The target is a STAS/SEC14 domain-containing protein from Pseudomonadota: MDAIYKVEVDPVGNIVRHYLAGFFEPTDVEAYIAARNAAHDKLTCGPNEHVTLVDVRDMKIQQQDIVKAFGGVLADSRHRSRKLAFVVALSLARMQLLRATSSRDAQYFTDPDKAEAWLMAAGDDEAGADAHSGEPQSRVA

The starting design is a 74-residue minibinder: SNDAIAFAFMQLLMLLMEKGLLSKKAIDYVLSGEFDAGSKKSLEKFLEITKDSVKGDKQAQEQFDYFKELVEAQ

Folding the sequences together gives this model.
Amino acid sequence: MDAIYKVEVDPVGNIVRHYLAGFFEPTDVEAYIAARNAAHDKLTCGPNEHVTLVDVRDMKIQQQDIVKAFGGVLADSRHRSRKLAFVVALSLARMQLLRATSSRDAQYFTDPDKAEAWLMAAGDDEAGADAHSGEPQSRVA
Amino acid sequence: SNDAIAFAFMQLLMLLMEKGLLSKKAIDYVLSGEFDAGSKKSLEKFLEITKDSVKGDKQAQEQFDYFKELVEAQ
Repeated sequence: MDAIYKVEVDPVGNIVRHYLAGFFEPTDVEAYIAARNAAHDKLTCGPNEHVTLVDVRDMKIQQQDIVKAFGGVLADSRHRSRKLAFVVALSLARMQLLRATSSRDAQYFTDPDKAEAWLMAAGDDEAGADAHSGEPQSRVA
Repeated sequence: SNDAIAFAFMQLLMLLMEKGLLSKKAIDYVLSGEFDAGSKKSLEKFLEITKDSVKGDKQAQEQFDYFKELVEAQ
């Protein structure tokens, strides 16, 4: 499957939405970076005030050099988002494992609507999709 | 960066699960109350538990080595 990438900005919500699919080659990563930069030019918020959704449900497992290239994209402090949500296509058991690797700034979801709700949650830190059990919304630990 | 480490860890875990190379010991450790993905020591222990599981698989070894490099540079 050839690489597919889309980067869209909602400047009212200060959200950048990425869709990544297939197998990337180095030239695909270069084109994706250019698309990300062009999308970020549309943001009206201050630096690093946006939130980011990355839908990787159709993304294949990449070769190591591509994983490294995406690592460089994510390490670029000029474009780092305030919150980062990955939407993945994994079984419930595998999601339990992946969520155990979460950080304050990066969370994993299978449902894109729950990912957006977590990203857009106002005020303080919020738990992910599980916050509805009588606790206030917060970022996942 | 923490985001780069998180992405590399996700890719490694997905690869190991797909190939059947993620050991029960590694799974139990990550799901334990003692694992913290923000801790270099936790990530190093995961790497130690997993290092023999990737031997003989070139792709798994390469992704393991890259993740190890990121952890060591913390």

The site on the target includes a helical stretch from Gln64 to Ala75, another from Arg94 to Thr101, strand residues such as Leu84, Phe86 and Tyr108, and nearby loops. The binder lays its first helix across this surface, flanked by its second and fourth. All structures and binding outcomes here are computational estimates, and none has been measured. Each step makes one or two swaps in the template, the best design so far.

Problem. What happens when Ala6, in the binder's first helix, changes to Asp?

Solution. The swap is predicted to be strongly deleterious. Ala6 only grazes the target's Tyr108, whereas Asp hydrogen-bonds to the target's Ser103, including its backbone. Those bonds may not repay the cost of stripping water from a charged group, and Asp is also a poorer helix former.

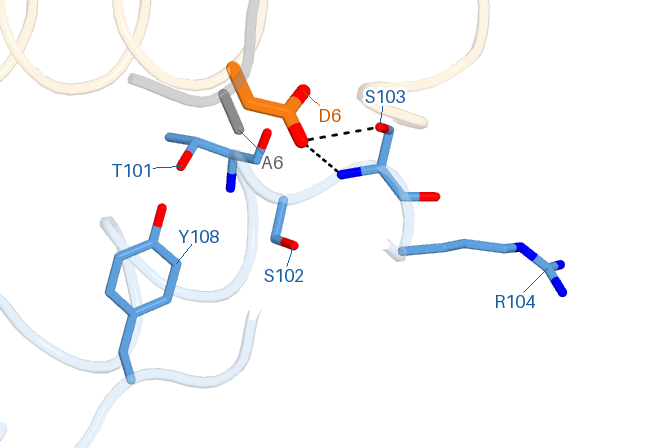
Binder Ala6 to Asp near the target's Ser103 and Tyr108, with the old side chain gray, the new one orange and target residues blue. Only one of the repeated predictions is pictured each time, with dashes for its possible hydrogen bonds; the text counts only contacts that most of the models share.

Problem. How does the binder fare with Phe7 to Ile and Glu18 to Trp, both in the first helix?

Solution. It is predicted to bind much more weakly. Phe7 nestles among the target's Val67, Phe70, Leu74 and Phe86. Ile keeps Leu74 but otherwise meets Gly71 and Ala75, and the binder shifts, losing the contacts of its Ser1 and Asp3. Trp18 touches the target's Ile61, as Glu did. Losing the ring is a plausible cause, though the swaps cannot be separated.

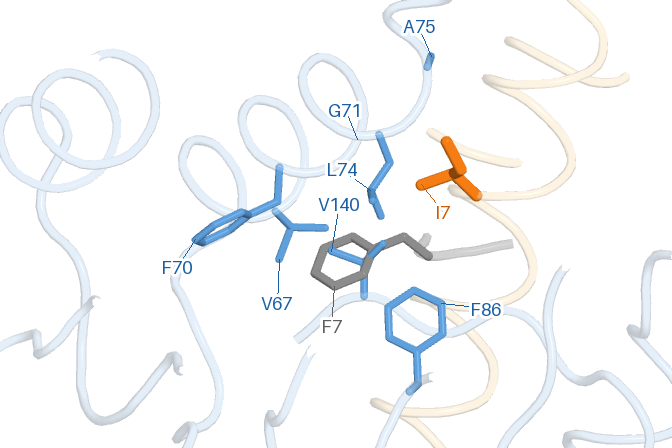
Binder Phe7 to Ile beside the target's Val67, Phe70, Leu74 and Phe86.

Problem. What does Ala4 to Tyr do in the same helix?

Solution. The predicted effect is strongly deleterious. Ala4 rests against the target's Gly71, and with Tyr the binder cannot be placed reliably. A methyl group facing a glycine lets helices approach closely, so there is probably no room for a ring.

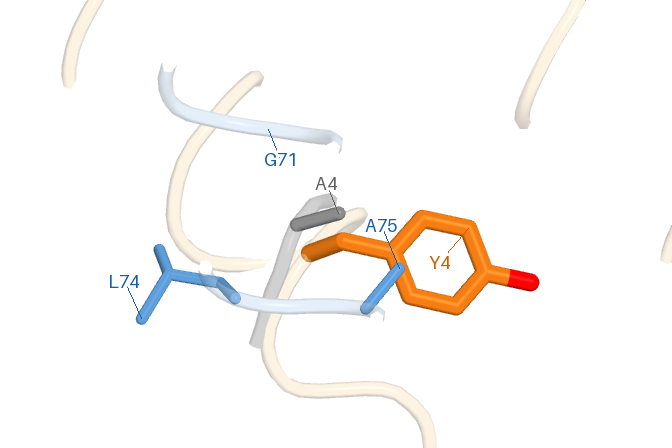
Binder Ala4 to Tyr near the target's Gly71, Leu74 and Ala75.

Problem. Suppose the binder takes Ala6 to Val with Phe7 to Lys. What follows?

Solution. Much weaker binding is predicted. No dependable bound arrangement emerges, so the new contacts are unknown. Lys would bring a charge into the target's greasy pocket at Phe70 and Phe86, while beta-branched Val suits a helix less well than Ala. Either could contribute.

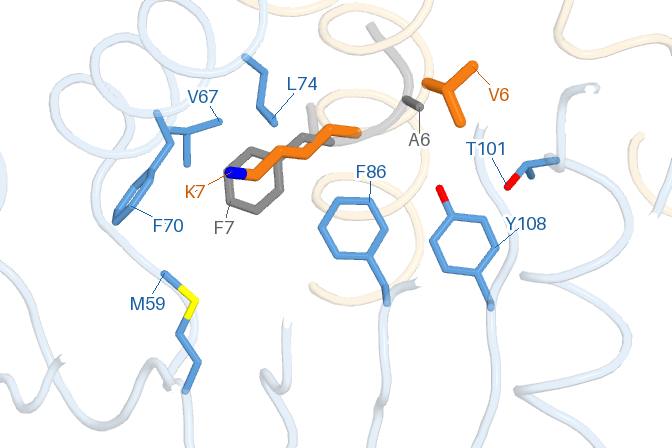
Binder Phe7 to Lys and Ala6 to Val, laid onto the template's pose, near the target's Phe70, Phe86 and Tyr108.

Problem. What comes of Ala37 to Tyr, in a binder loop, with Glu62 to Tyr, in the fourth helix?

Solution. Together they are predicted to be highly deleterious. In the template, Ala37 touches the target's Thr101 and Glu62 lies against the target's Gln64. The variant has no trustworthy position on the target. Crowding is conceivable, but neither swap can be singled out.

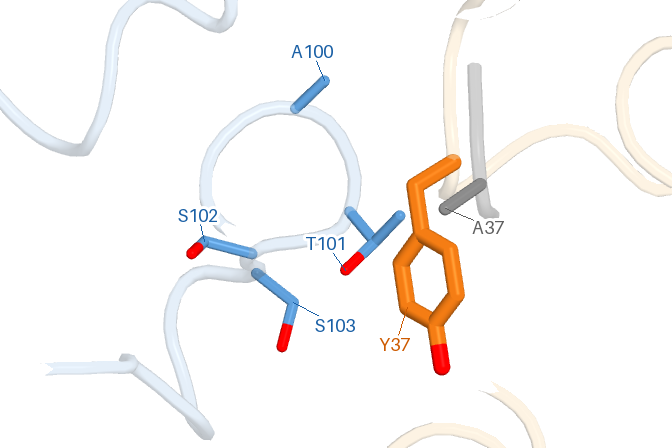
Binder Ala37 to Tyr near the target's Ala100, Thr101 and Ser102.

Problem. How do Phe9 to Tyr, in the first helix, and Tyr66 to Glu, in the fourth, affect the binder?

Solution. This variant is predicted to bind more weakly. Tyr9 keeps the target's Thr101 and adds Leu98. Glu66 stays beside the target's Gln64 and Lys68 but gives up Val67, and binder Met10 loses the target's Phe86. Any attraction between Glu and Lys68, even with small gains elsewhere, seems not to offset the lost hydrophobic packing.

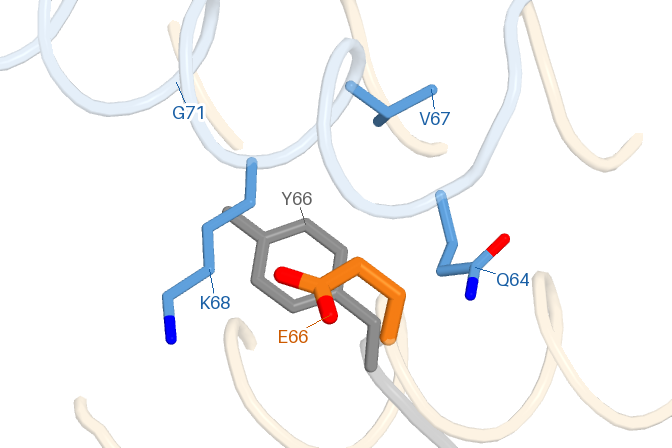
Binder Tyr66 to Glu beside the target's Gln64, Val67 and Lys68.

Problem. What is the effect of Phe35 to Met in a binder loop?

Solution. It is predicted to be deleterious. Phe35 merely brushes the target's Ala100, and Met settles against it more fully, so the contacts do not explain the loss. The ring may help support the binder's own loop.

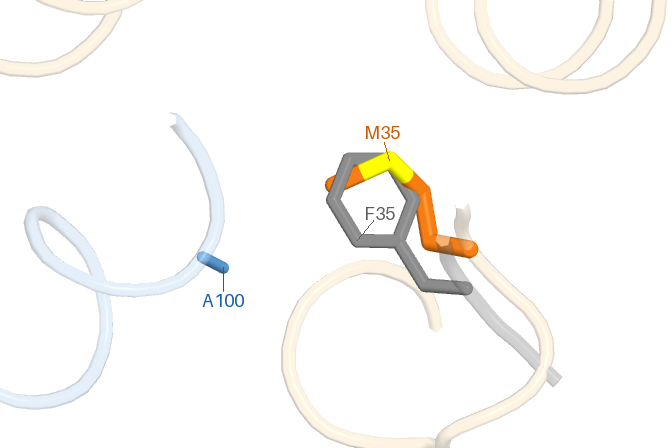
Binder Phe35 to Met next to the target's Ala100.

Problem. What if the binder's Leu13, in the first helix, becomes its isomer Ile?

Solution. The design is predicted to bind far more weakly. Leu13 lightly touches the target's Leu97 and Thr101, and Ile grazes only Thr101. Farther away, binder Asp3 loses the target's Leu84, Met10 loses Phe86, and binder Gln63 loses its hydrogen bond to the backbone of the target's Gln62. Branching close to the backbone may alter how the whole helix sits.

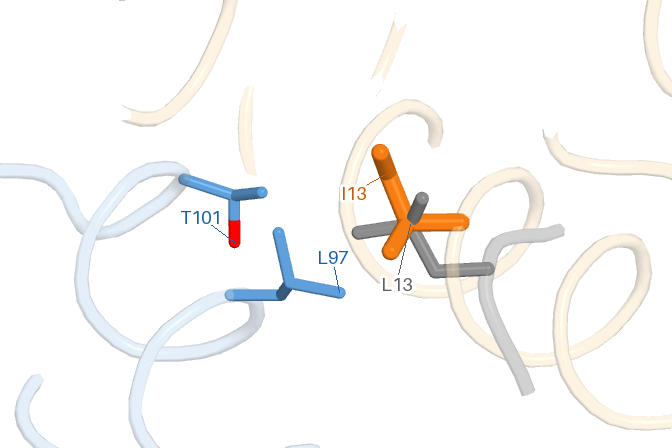
Binder Leu13 to Ile near the target's Leu97 and Thr101.

Problem. How does the binder respond to Phe7 to Leu alone?

Solution. The prediction is a large drop in binding. Leu retains the target's Phe70 and Leu74 but misses Val67 and Phe86. Binder Asp3 and Met10 also lose the target's Leu84 and Phe86, respectively. Hydrophobicity alone appears insufficient, and the pocket probably needs the reach and flat face of the ring.

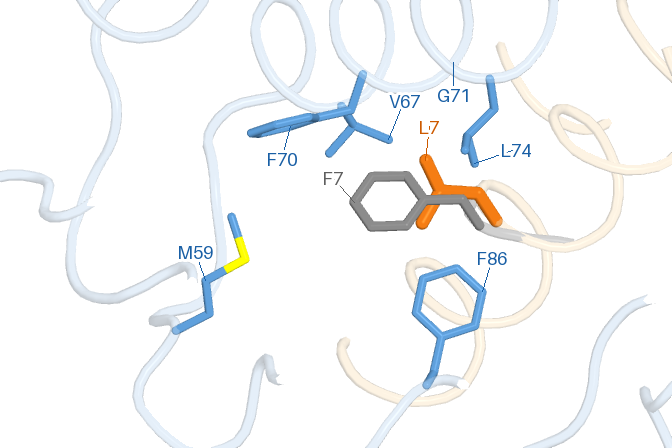
Binder Phe7 to Leu among the target's Val67, Phe70, Leu74 and Phe86.

Problem. What does Gln63 to His do in the binder's fourth helix?

Solution. The swap is predicted to be beneficial, and it is carried into the template. Like Gln, His hydrogen-bonds to the backbone of the target's Gln62 and lies against Gln64. The new contact is elsewhere, between binder Phe7 and the target's Met59. A more rigid side chain may seat the binder better, though its own contacts do not show why.

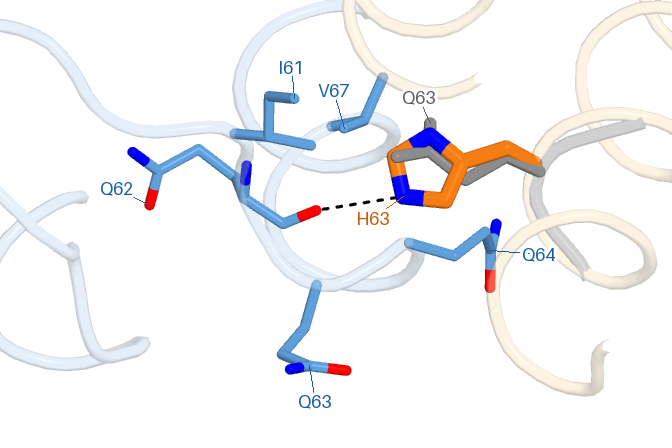
Binder Gln63 to His beside the target's Gln62 and Gln64.

Problem. With His63 in place, what follows from Asp3 to Asn, near the start of the first helix?

Solution. This is predicted to be neutral, and the template keeps Asp. Both side chains lie against the target's Leu74 and Leu84. They are similar in shape, which suggests that the negative charge contributes little here.

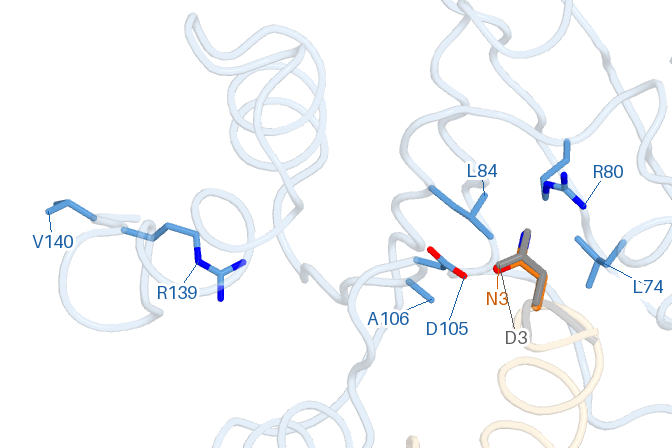
Binder Asp3 to Asn near the target's Leu74, Arg80 and Leu84.

Problem. What about Met10 to Ile with Glu18 to Asn, both in the first helix?

Solution. Binding is predicted to weaken greatly. In the template, Met10 reaches the target's Val56, Phe86, Leu98 and Tyr108, while the shorter Ile keeps only Leu98 and Tyr108. Asn18 trades packing on the target's Ile61 for a hydrogen bond to Arg94. The lost nonpolar contact may outweigh that bond, but the share of each swap is unknown.

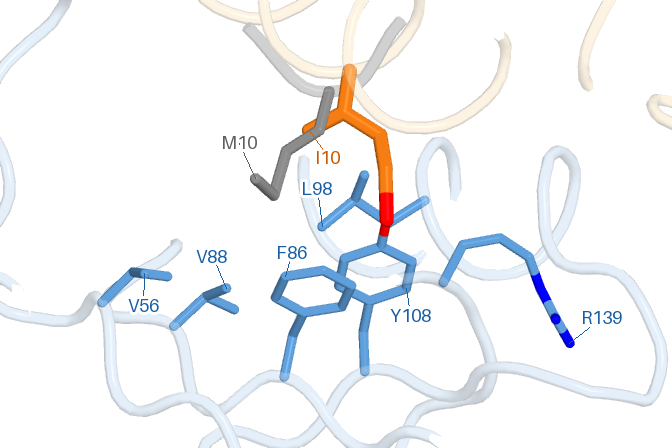
Binder Met10 to Ile among the target's Val56, Phe86, Leu98 and Tyr108.

Problem. In the binder's second helix, what do Val30 to Leu and Leu31 to Gln produce?

Solution. The pair is predicted to be deleterious. Both original residues cover the target's Leu97, and Leu31 also meets Gln96. Leu30 leaves Leu97 and just skims Ala100, while Gln31 touches only Leu97. Binder Ile27 and Phe35 pick up contacts, but a polar amide is probably poorer cover for this hydrophobic spot.

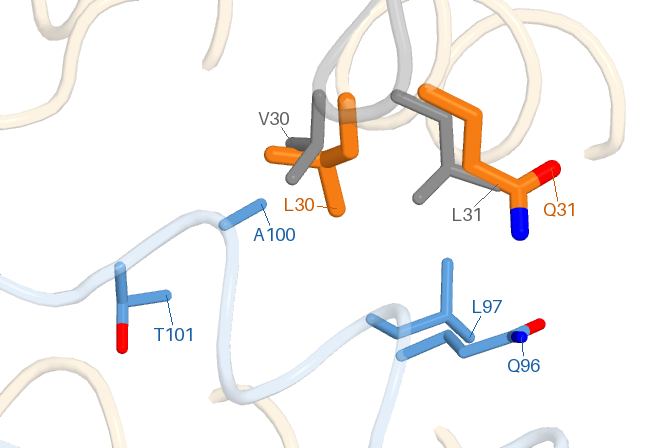
Binder Val30 to Leu and Leu31 to Gln near the target's Gln96, Leu97 and Ala100.

Problem. What happens with Phe7 to Asn in the binder's first helix?

Solution. A strongly deleterious effect is predicted. Phe7 now spans the target's Met59, Val67, Phe70, Leu74 and Phe86, and with Asn no convincing complex is found. A small amide would leave this pocket both underfilled and unmatched in polarity, consistent with the Ile, Lys and Leu variants.

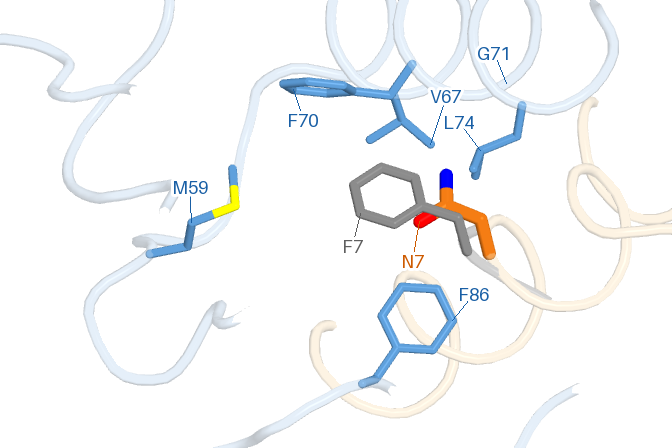
Binder Phe7 to Asn among the target's Met59, Val67, Phe70, Leu74 and Phe86.

Problem. What results from Asp3 to Tyr, in the first helix, with Glu44 to Leu, in the third?

Solution. The binder is predicted to bind much more tightly, and both swaps join the template. Tyr3 keeps the target's Leu74 and Leu84, extends to Arg80, Asp105 and Ala106, and hydrogen-bonds to the backbones of Ser81 and Asp105. Position 44 has no lasting target contact before or after. Tyr is the likelier contributor, although an effect of Leu44 on the fold is not excluded.

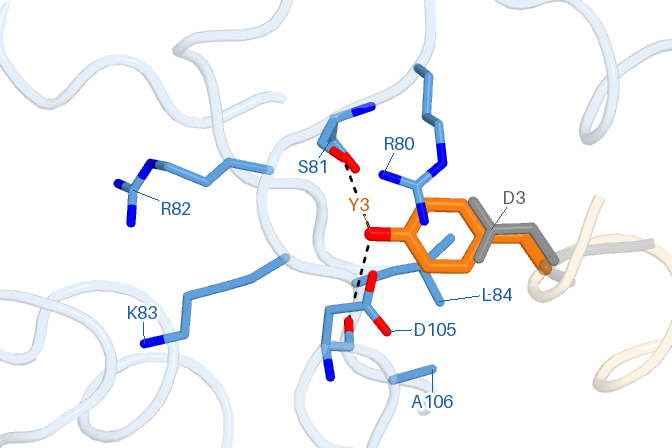
Binder Asp3 to Tyr among the target's Arg80, Ser81, Leu84, Asp105 and Ala106.

Problem. What if binder Tyr3 changes to Ile while Leu44 stays?

Solution. Far weaker binding is predicted, so Tyr remains. Ile touches only the target's Leu74 and Leu84, as Asp and Asn did, and the backbone hydrogen bonds disappear. This isolates the importance of Tyr3 in the template, probably because its ring supplies reach and its hydroxyl can bond at the far end.

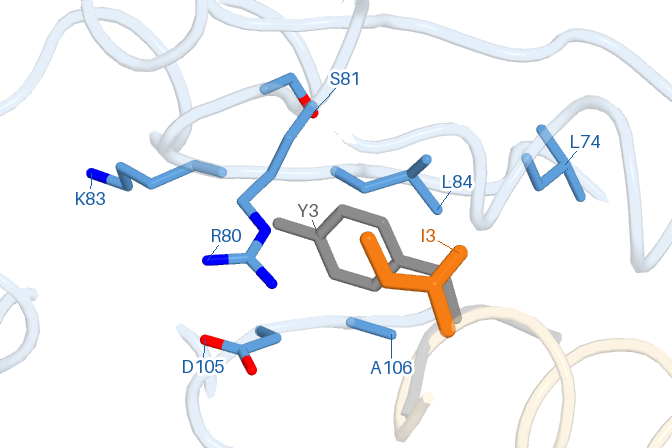
Binder Tyr3 to Ile near the target's Leu74, Ser81, Leu84 and Asp105.

The best design carries Asp3 to Tyr, Glu44 to Leu and Gln63 to His. Its interface is modelled with confidence, and it is predicted to bind much more tightly than the start: SNYAIAFAFMQLLMLLMEKGLLSKKAIDYVLSGEFDAGSKKSLLKFLEITKDSVKGDKQAQEHFDYFKELVEAQ

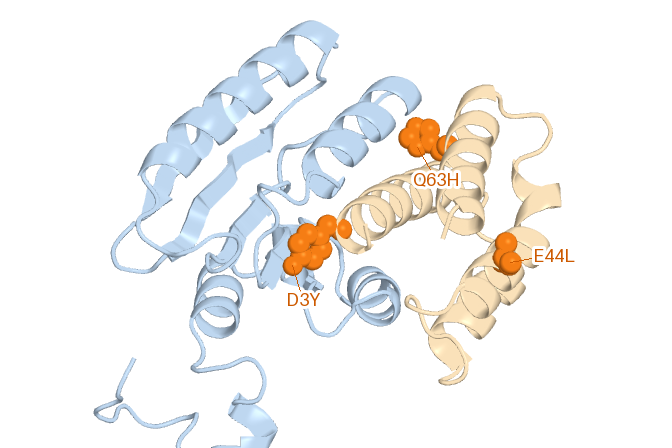
The whole final complex, with the target pale blue, the binder pale orange and side chains that differ from the start as orange spheres.

The predictions favor a binder anchored by its first helix. Tyr3 packs near the target's Leu84 and bonds to the backbones of Ser81 and Asp105, while Phe7 fills the pocket around Phe70 and Phe86. Binder positions 4 and 6 do best as Ala, and 13 as Leu. On the flanks, His63 is preferred beside the target's Gln62, and Phe35 in the binder's loop. Paired swaps suggest, less firmly, keeping a long, flexible Met at binder position 10, hydrophobic Val30 and Leu31 over the target's Leu97, and Tyr66 over its Val67.

The predictions disfavor bulk opposite the target's Gly71, smaller or polar replacements for the binder's Tyr3 and Phe7, and the beta-branched substitutions tried along its first helix. New hydrogen bonds look most useful when they come with the hydrophobic packing preserved.